The target is the large ribosomal subunit protein uL18 from Wolbachia.

Target sequence: MRRLYNFLSNYERRKIRNRKKLNGNFRISLFKSNRHFYAQLIDDTKSITLTSASTLDPKIRDACKSKVNANSVRQVASLMAERLSGVKLDQQIIFDCGAYKYTGVISQFAEVLRNAGLRF

Starting minibinder, the first template: SELEELLEHQLEILRQPFEEFMEEIEEDPSSRDDAIDYFEFQANRLREYLRAAEEEDEQAMYRRLIEAAEEYADELRAIPQ

In silico complex, binder last:
Amino acid sequence: MRRLYNFLSNYERRKIRNRKKLNGNFRISLFKSNRHFYAQLIDDTKSITLTSASTLDPKIRDACKSKVNANSVRQVASLMAERLSGVKLDQQIIFDCGAYKYTGVISQFAEVLRNAGLRF
Amino acid sequence: SELEELLEHQLEILRQPFEEFMEEIEEDPSSRDDAIDYFEFQANRLREYLRAAEEEDEQAMYRRLIEAAEEYADELRAIPQ
Repeated sequence: MRRLYNFLSNYERRKIRNRKKLNGNFRISLFKSNRHFYAQLIDDTKSITLTSASTLDPKIRDACKSKVNANSVRQVASLMAERLSGVKLDQQIIFDCGAYKYTGVISQFAEVLRNAGLRF
Repeated sequence: SELEELLEHQLEILRQPFEEFMEEIEEDPSSRDDAIDYFEFQANRLREYLRAAEEEDEQAMYRRLIEAAEEYADELRAIPQ
């Protein structure tokens, strides 16, 4: 088992690394409820969350007033953009609306990120 | 190890919203259902990652993260309305 495992693991690891260099993505994933809005930046290569921002964040919670509207989602987007300044974004970014339509507050959130320099 | 550090970071990403929701629920109990929905959403996303994972240590990491998200949802469900 150890020899077979190591052989397959090393071969598979090299194959995965080579593919990820060519085809990896970052993903912005959203969760919206009646009162709160969350955004996560996910590294699809590793399938992990790199950073997040939300209307519950202490930095903006008082200004967001537990409401999901243009004001609060713009603040979440600005906070996300600030946190992304420390992250190397060397791959394509996918804006993942999930089950939400790209309208209203979702599109306003996206516009702030685009104005901050994100391309998607 | 690098995997252990990664797991700890991902667990913190789940824990921080849980603590923030708990503070909100103390002021407004109606936020409980939003919090439950959040952790179910996260568990579902993590299940998709588990299904796609090929390495045993990656699978173990996602199982730990799913368990954490589900435990948070269960704790929230136990809060009286």

All structures and binding effects described here are computed, and none is measured.

Q: What does E20→Q, in the binder's first helix, do to binding?

A: It is predicted to be neutral, so the template stays. Glutamine removes a negative charge near target D57 and still rests against target L56, but loses contact with P58. These effects may offset each other.

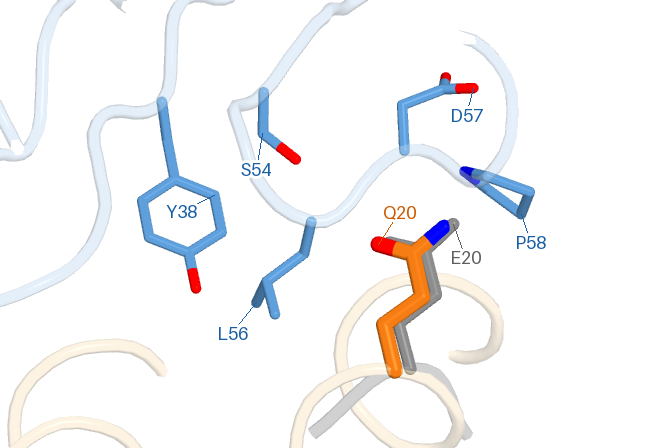
E20→Q, with the old side chain gray, the new one orange, and target residues including L56, D57 and P58 blue. Each close-up shows one of several predicted models, with close polar atoms joined by dashes; a bond that most other predictions lack is treated as absent in the text.

Q: How does D37→R + E54→D fare?

A: Computed binding goes down. Position 37, in helix 2, lies against target F31 with either side chain, and loop position 54 has no lasting target contact before or after. The contacts do not explain the loss.

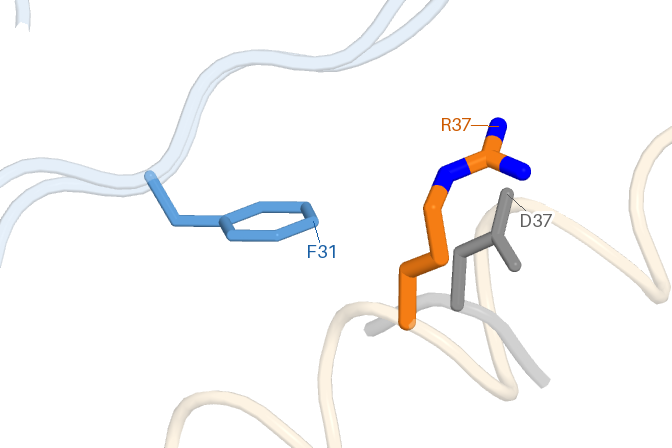
D37→R beside target F31.

Q: What follows from Q42→K in helix 2?

A: It is predicted to be strongly deleterious. Glutamine hydrogen-bonds to target Q40, whereas the lysine variant cannot be reliably placed on the target. Lysine adds a charge and cannot accept a hydrogen bond, and either may be costly here.

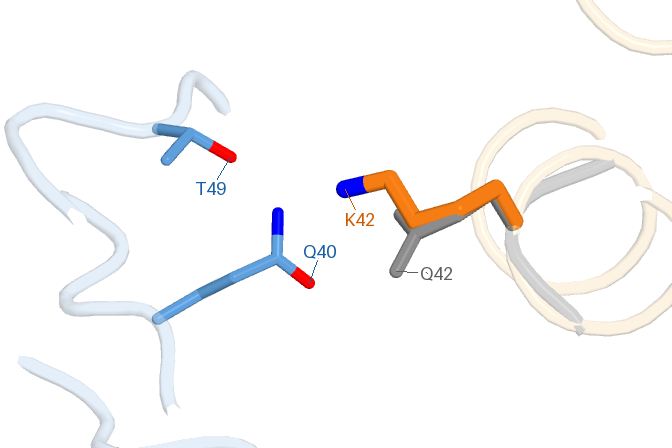
Q42→K overlaid on the template's pose, with target Q40 and T49.

Q: What is the effect of H9→M + D34→T?

A: Predicted binding is reduced. Position 9, in helix 1, only grazes the target either way. In helix 2, D34 sits against target S33 and hydrogen-bonds to it, while threonine merely brushes that loop. The lost bond is a plausible cause, though the step does not separate the mutations.

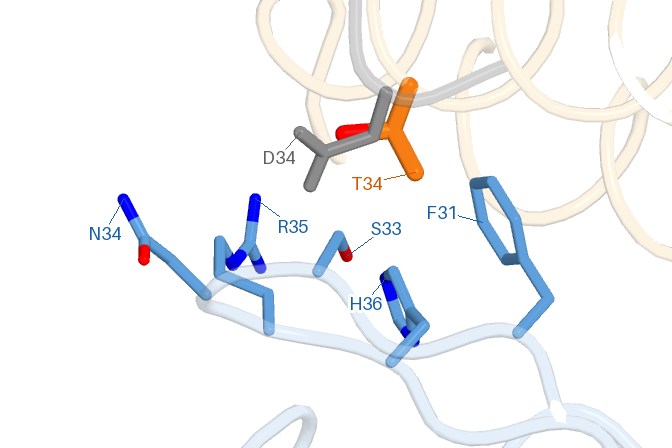
D34→T near target F31, S33 and H36.

Q: How does the helix 2 pair Y38→V + Q42→L compare with the template?

A: It is predicted to bind more weakly. The small valine still meets target F31 but no longer reaches target Y38, and leucine cannot hydrogen-bond to target Q40. New contacts elsewhere, with target H36 and L50, apparently fail to compensate.

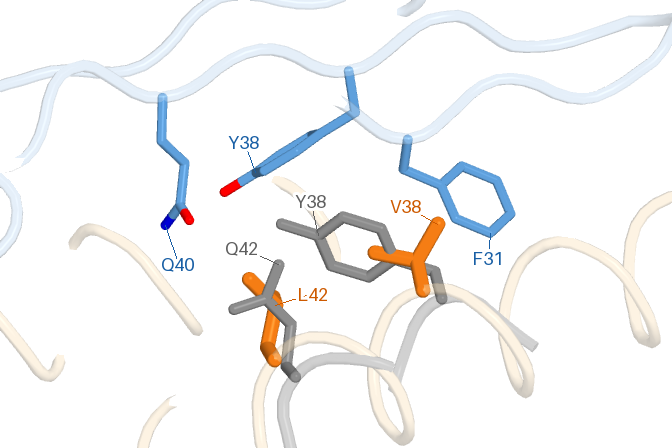
Y38→V + Q42→L with target F31, Y38 and Q40.

Q: What happens with Q10→I + E24→P, both in helix 1?

A: Computed binding drops sharply, and no trustworthy bound arrangement emerges. In the template, Q10 hydrogen-bonds to the backbone of target T49, and E24 forms salt bridges with target R35 and R61. Neither new side chain can do the same, and proline may also distort the helix.

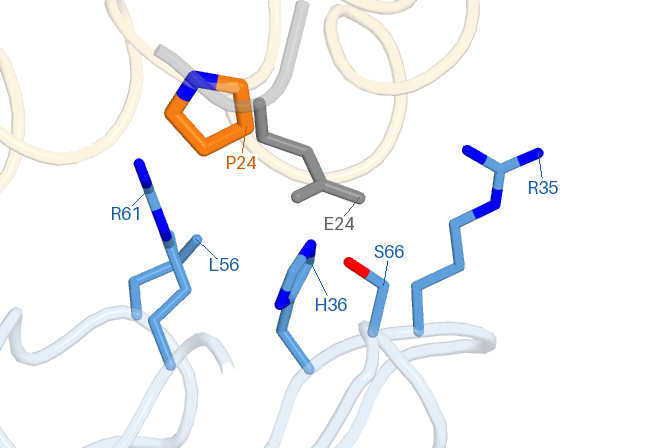
E24→P with target R35, L56, R61 and S66.

Q: Where does A52→G, in helix 2, leave the design?

A: Predicted binding is essentially unchanged, and the mutation is not kept. Neither residue makes steady contact with the target. Elsewhere, binder S31 loses its hydrogen bond to target R35 at no evident cost.

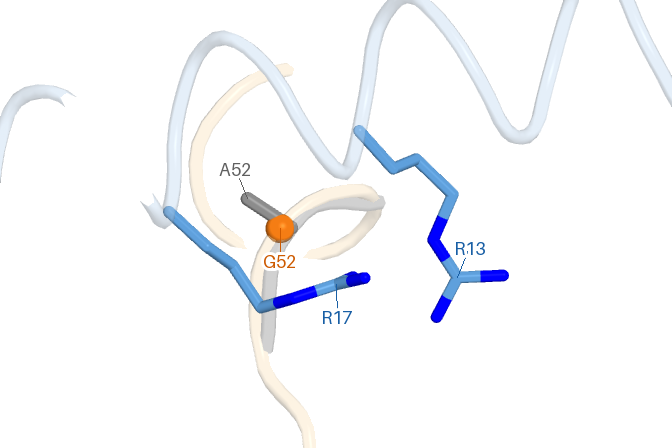
A52→G near target R13 and R17, with the old binder overlaid on the new pose.

Q: What comes of S31→H + Q42→Y in helix 2?

A: The pair is predicted to be deleterious. Histidine keeps the hydrogen bond to target R35 and adds close contact with it, while tyrosine bonds to target T49 in place of Q40. Hydrogen bonds to target R27 and S29 appear elsewhere, but binder E24 loses its salt bridge with R35. The losses may outweigh the gains.

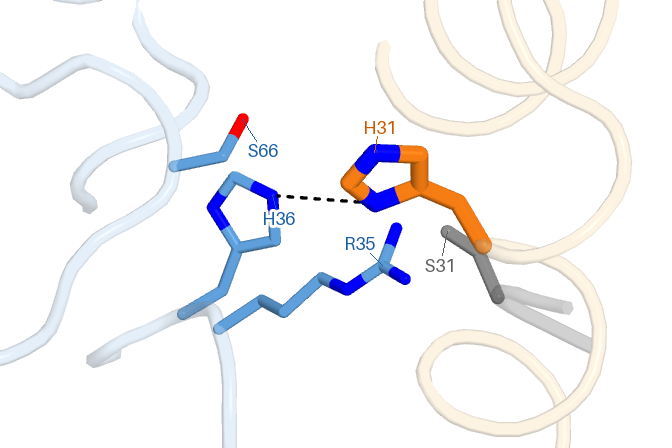
S31→H with target R35, H36 and S66.

Q: What comes of E24→V + S31→H?

A: Computed binding goes up, and this design becomes the template. Valine gives up the salt bridges and a hydrogen bond to target S66, but nestles against target L56 and R61. Histidine now contacts and hydrogen-bonds to both target R35 and H36, and binder D34 gains a bond to the R35 backbone. Since H31 also appears in the previous step, its value may depend on its partner mutation.

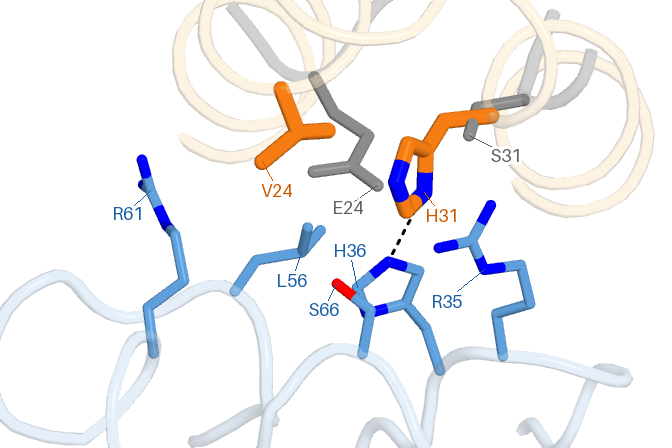
E24→V + S31→H with target R35, H36, L56 and R61.

Q: How does S30→A, early in helix 2, affect binding?

A: It is predicted to be beneficial and joins the template. Alanine gives up serine's hydrogen bond to target R35, and binder D28 loses its salt bridge to that arginine. In exchange, binder D34 forms a salt bridge with R35 and a hydrogen bond to the backbone of target N34. Removing the hydroxyl may free R35 to pair with D34.

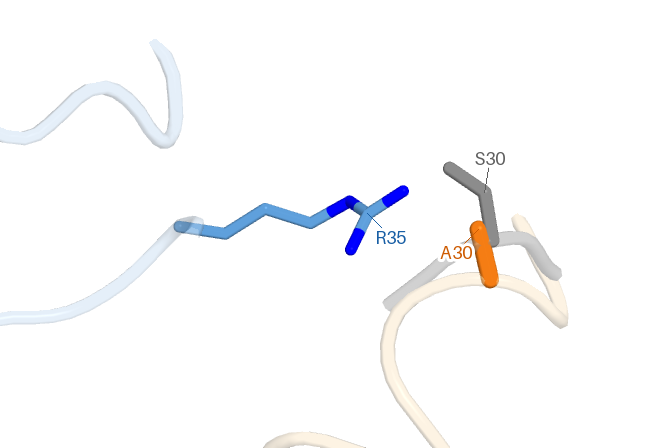
S30→A beside target R35.

Q: What does D34→N + F41→L do?

A: Predicted binding is greatly reduced, with no dependable placement on the target. Asparagine lacks the charge for a salt bridge with target R35, and leucine removes a helix 2 ring that rests on target F31. Either loss could be responsible.

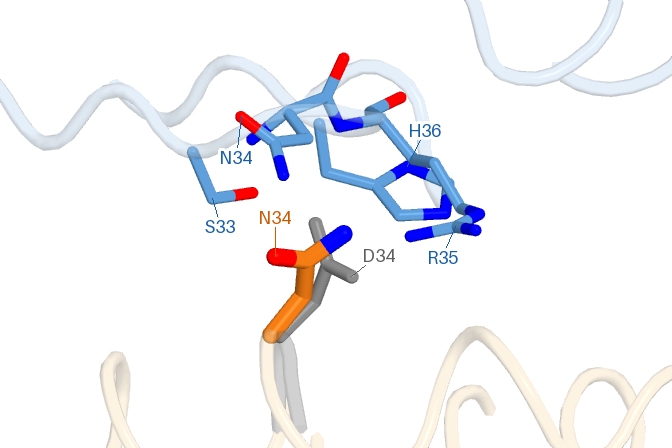
D34→N overlaid on the template's pose, with target S33, N34 and R35.

Q: And D34→F alone?

A: This variant is predicted to bind far more weakly, and its bound position is uncertain. Aspartate engages target S33, the backbone of N34 and R35, and the charge of R35. A bulky nonpolar ring can supply none of these polar bonds and may crowd the loop.

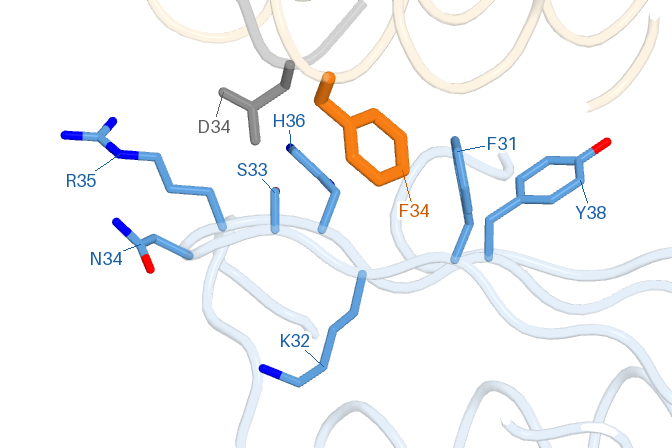
D34→F among target F31, S33, N34, R35 and H36.

Q: What is the result of H9→F + V24→E?

A: Computed binding falls steeply. Phenylalanine gains contact with target L50, and glutamate regains its bonds to target R61 and S66 but loses valine's contact with L56. Binder D34 also loses its R35 salt bridge and its bond to the target N34 backbone. This suggests that valine suits position 24 better, although F9 could share the blame.

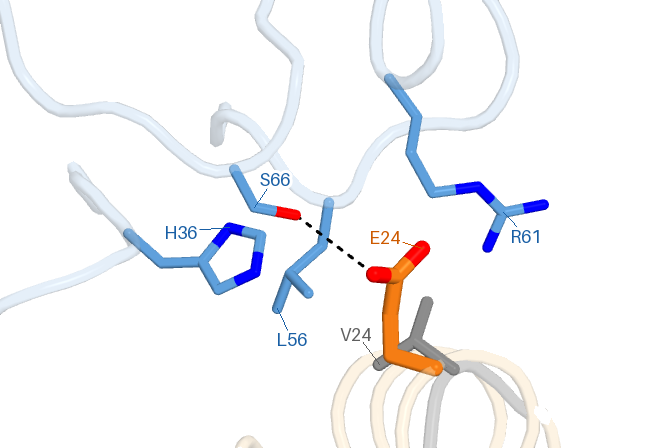
V24→E with target L56, R61 and S66.

Q: How does the template respond to D34→E + R45→K?

A: The step is predicted to be deleterious. The longer glutamate keeps the backbone bonds but loses the hydrogen bond to target S33 and the salt bridge with R35. Lysine, in helix 2, stays against target I42 and adds a bond to Q40. A poorer fit at position 34 seems the likelier cause, though it is not isolated.

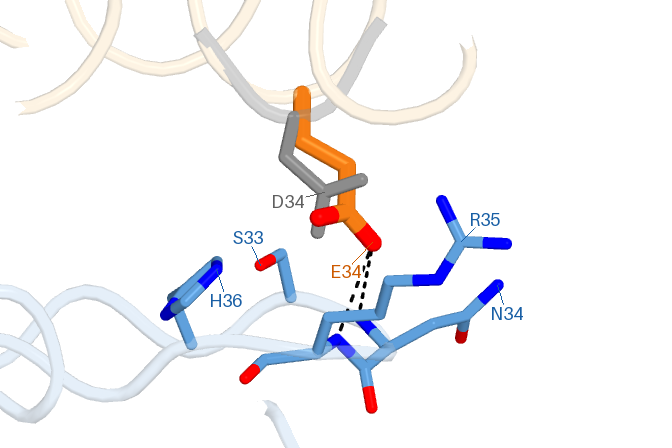
D34→E with target S33, N34, R35 and H36.

Q: What does the charge reversal E23→K in helix 1 bring?

A: Predicted binding is reduced. Glutamate forms a salt bridge with target R61, whereas lysine hardly meets it. Replacing an attractive pair with like charges probably accounts for the drop.

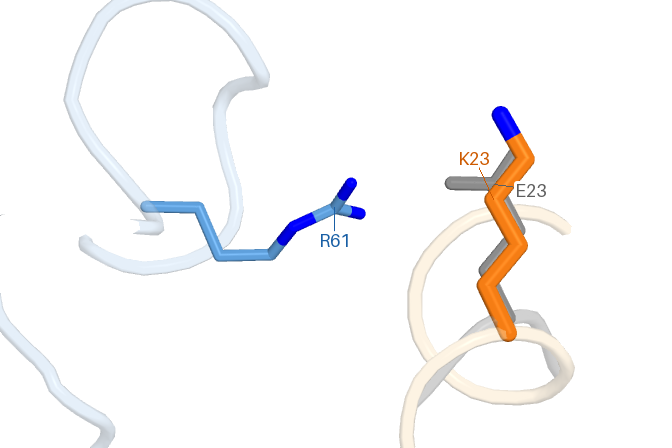
E23→K beside target R61.

Q: How does E20→Q + Y38→F turn out?

A: It is predicted to bind more tightly and becomes the template. Glutamine keeps contact with target L56 while removing the like charge near D57. Phenylalanine loses a hydrogen bond to target Y38 but, unlike the earlier valine, still lies against both target F31 and Y38. The neutral result for E20→Q alone hints at a role for F38, but that came on a different template, so the credit is uncertain.

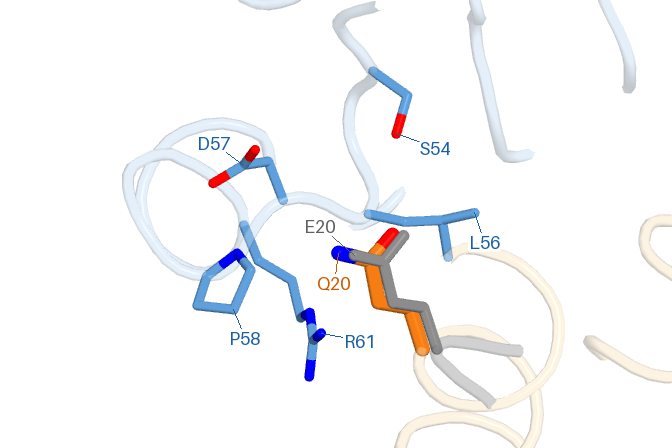
E20→Q with target L56, D57, P58 and R61.

The best design overall carries E20→Q + E24→V + S30→A + S31→H + Y38→F. It is predicted to bind far more tightly than the starting design, through a confidently modelled interface.

Final sequence: SELEELLEHQLEILRQPFEQFMEVIEEDPAHRDDAIDFFEFQANRLREYLRAAEEEDEQAMYRRLIEAAEEYADELRAIPQ

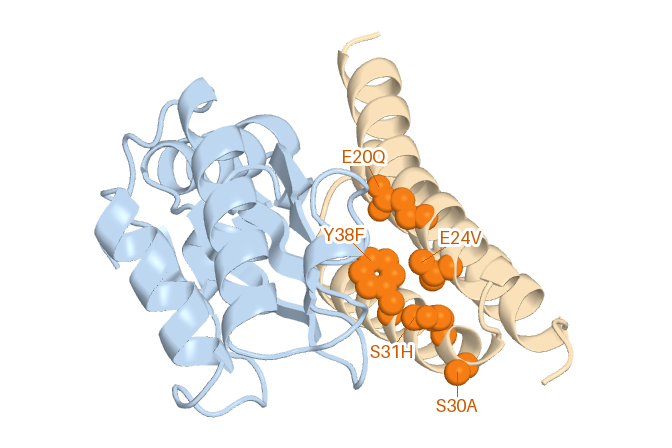
The final complex, with the target pale blue, the binder pale orange and the mutated side chains as orange spheres.

The predictions favor a binder that grips the target's S33 to H36 loop with precisely placed polar groups. Aspartate at binder position 34 appears central, since every variant replacing it fares worse, even one with glutamate. Nearby, alanine is preferred to serine at 30, and histidine at 31 is favored together with valine at 24, which covers target L56 and R61.

The favored design also sets aromatic rings at binder positions 38 and 41 against target F31, glutamate at 23 against target R61, glutamine at 42 against target Q40, and an uncharged glutamine at 20 near target D57. Binder L6, Q10, I13, Y49 and Y62 hold the target's K46 to T49 stretch, though none is tested alone. The predictions argue against lysine at 23 or 42 and a bulky ring at 34. Less certainly, because the evidence comes from paired mutations, they disfavor a small side chain at 38 and proline within helix 1.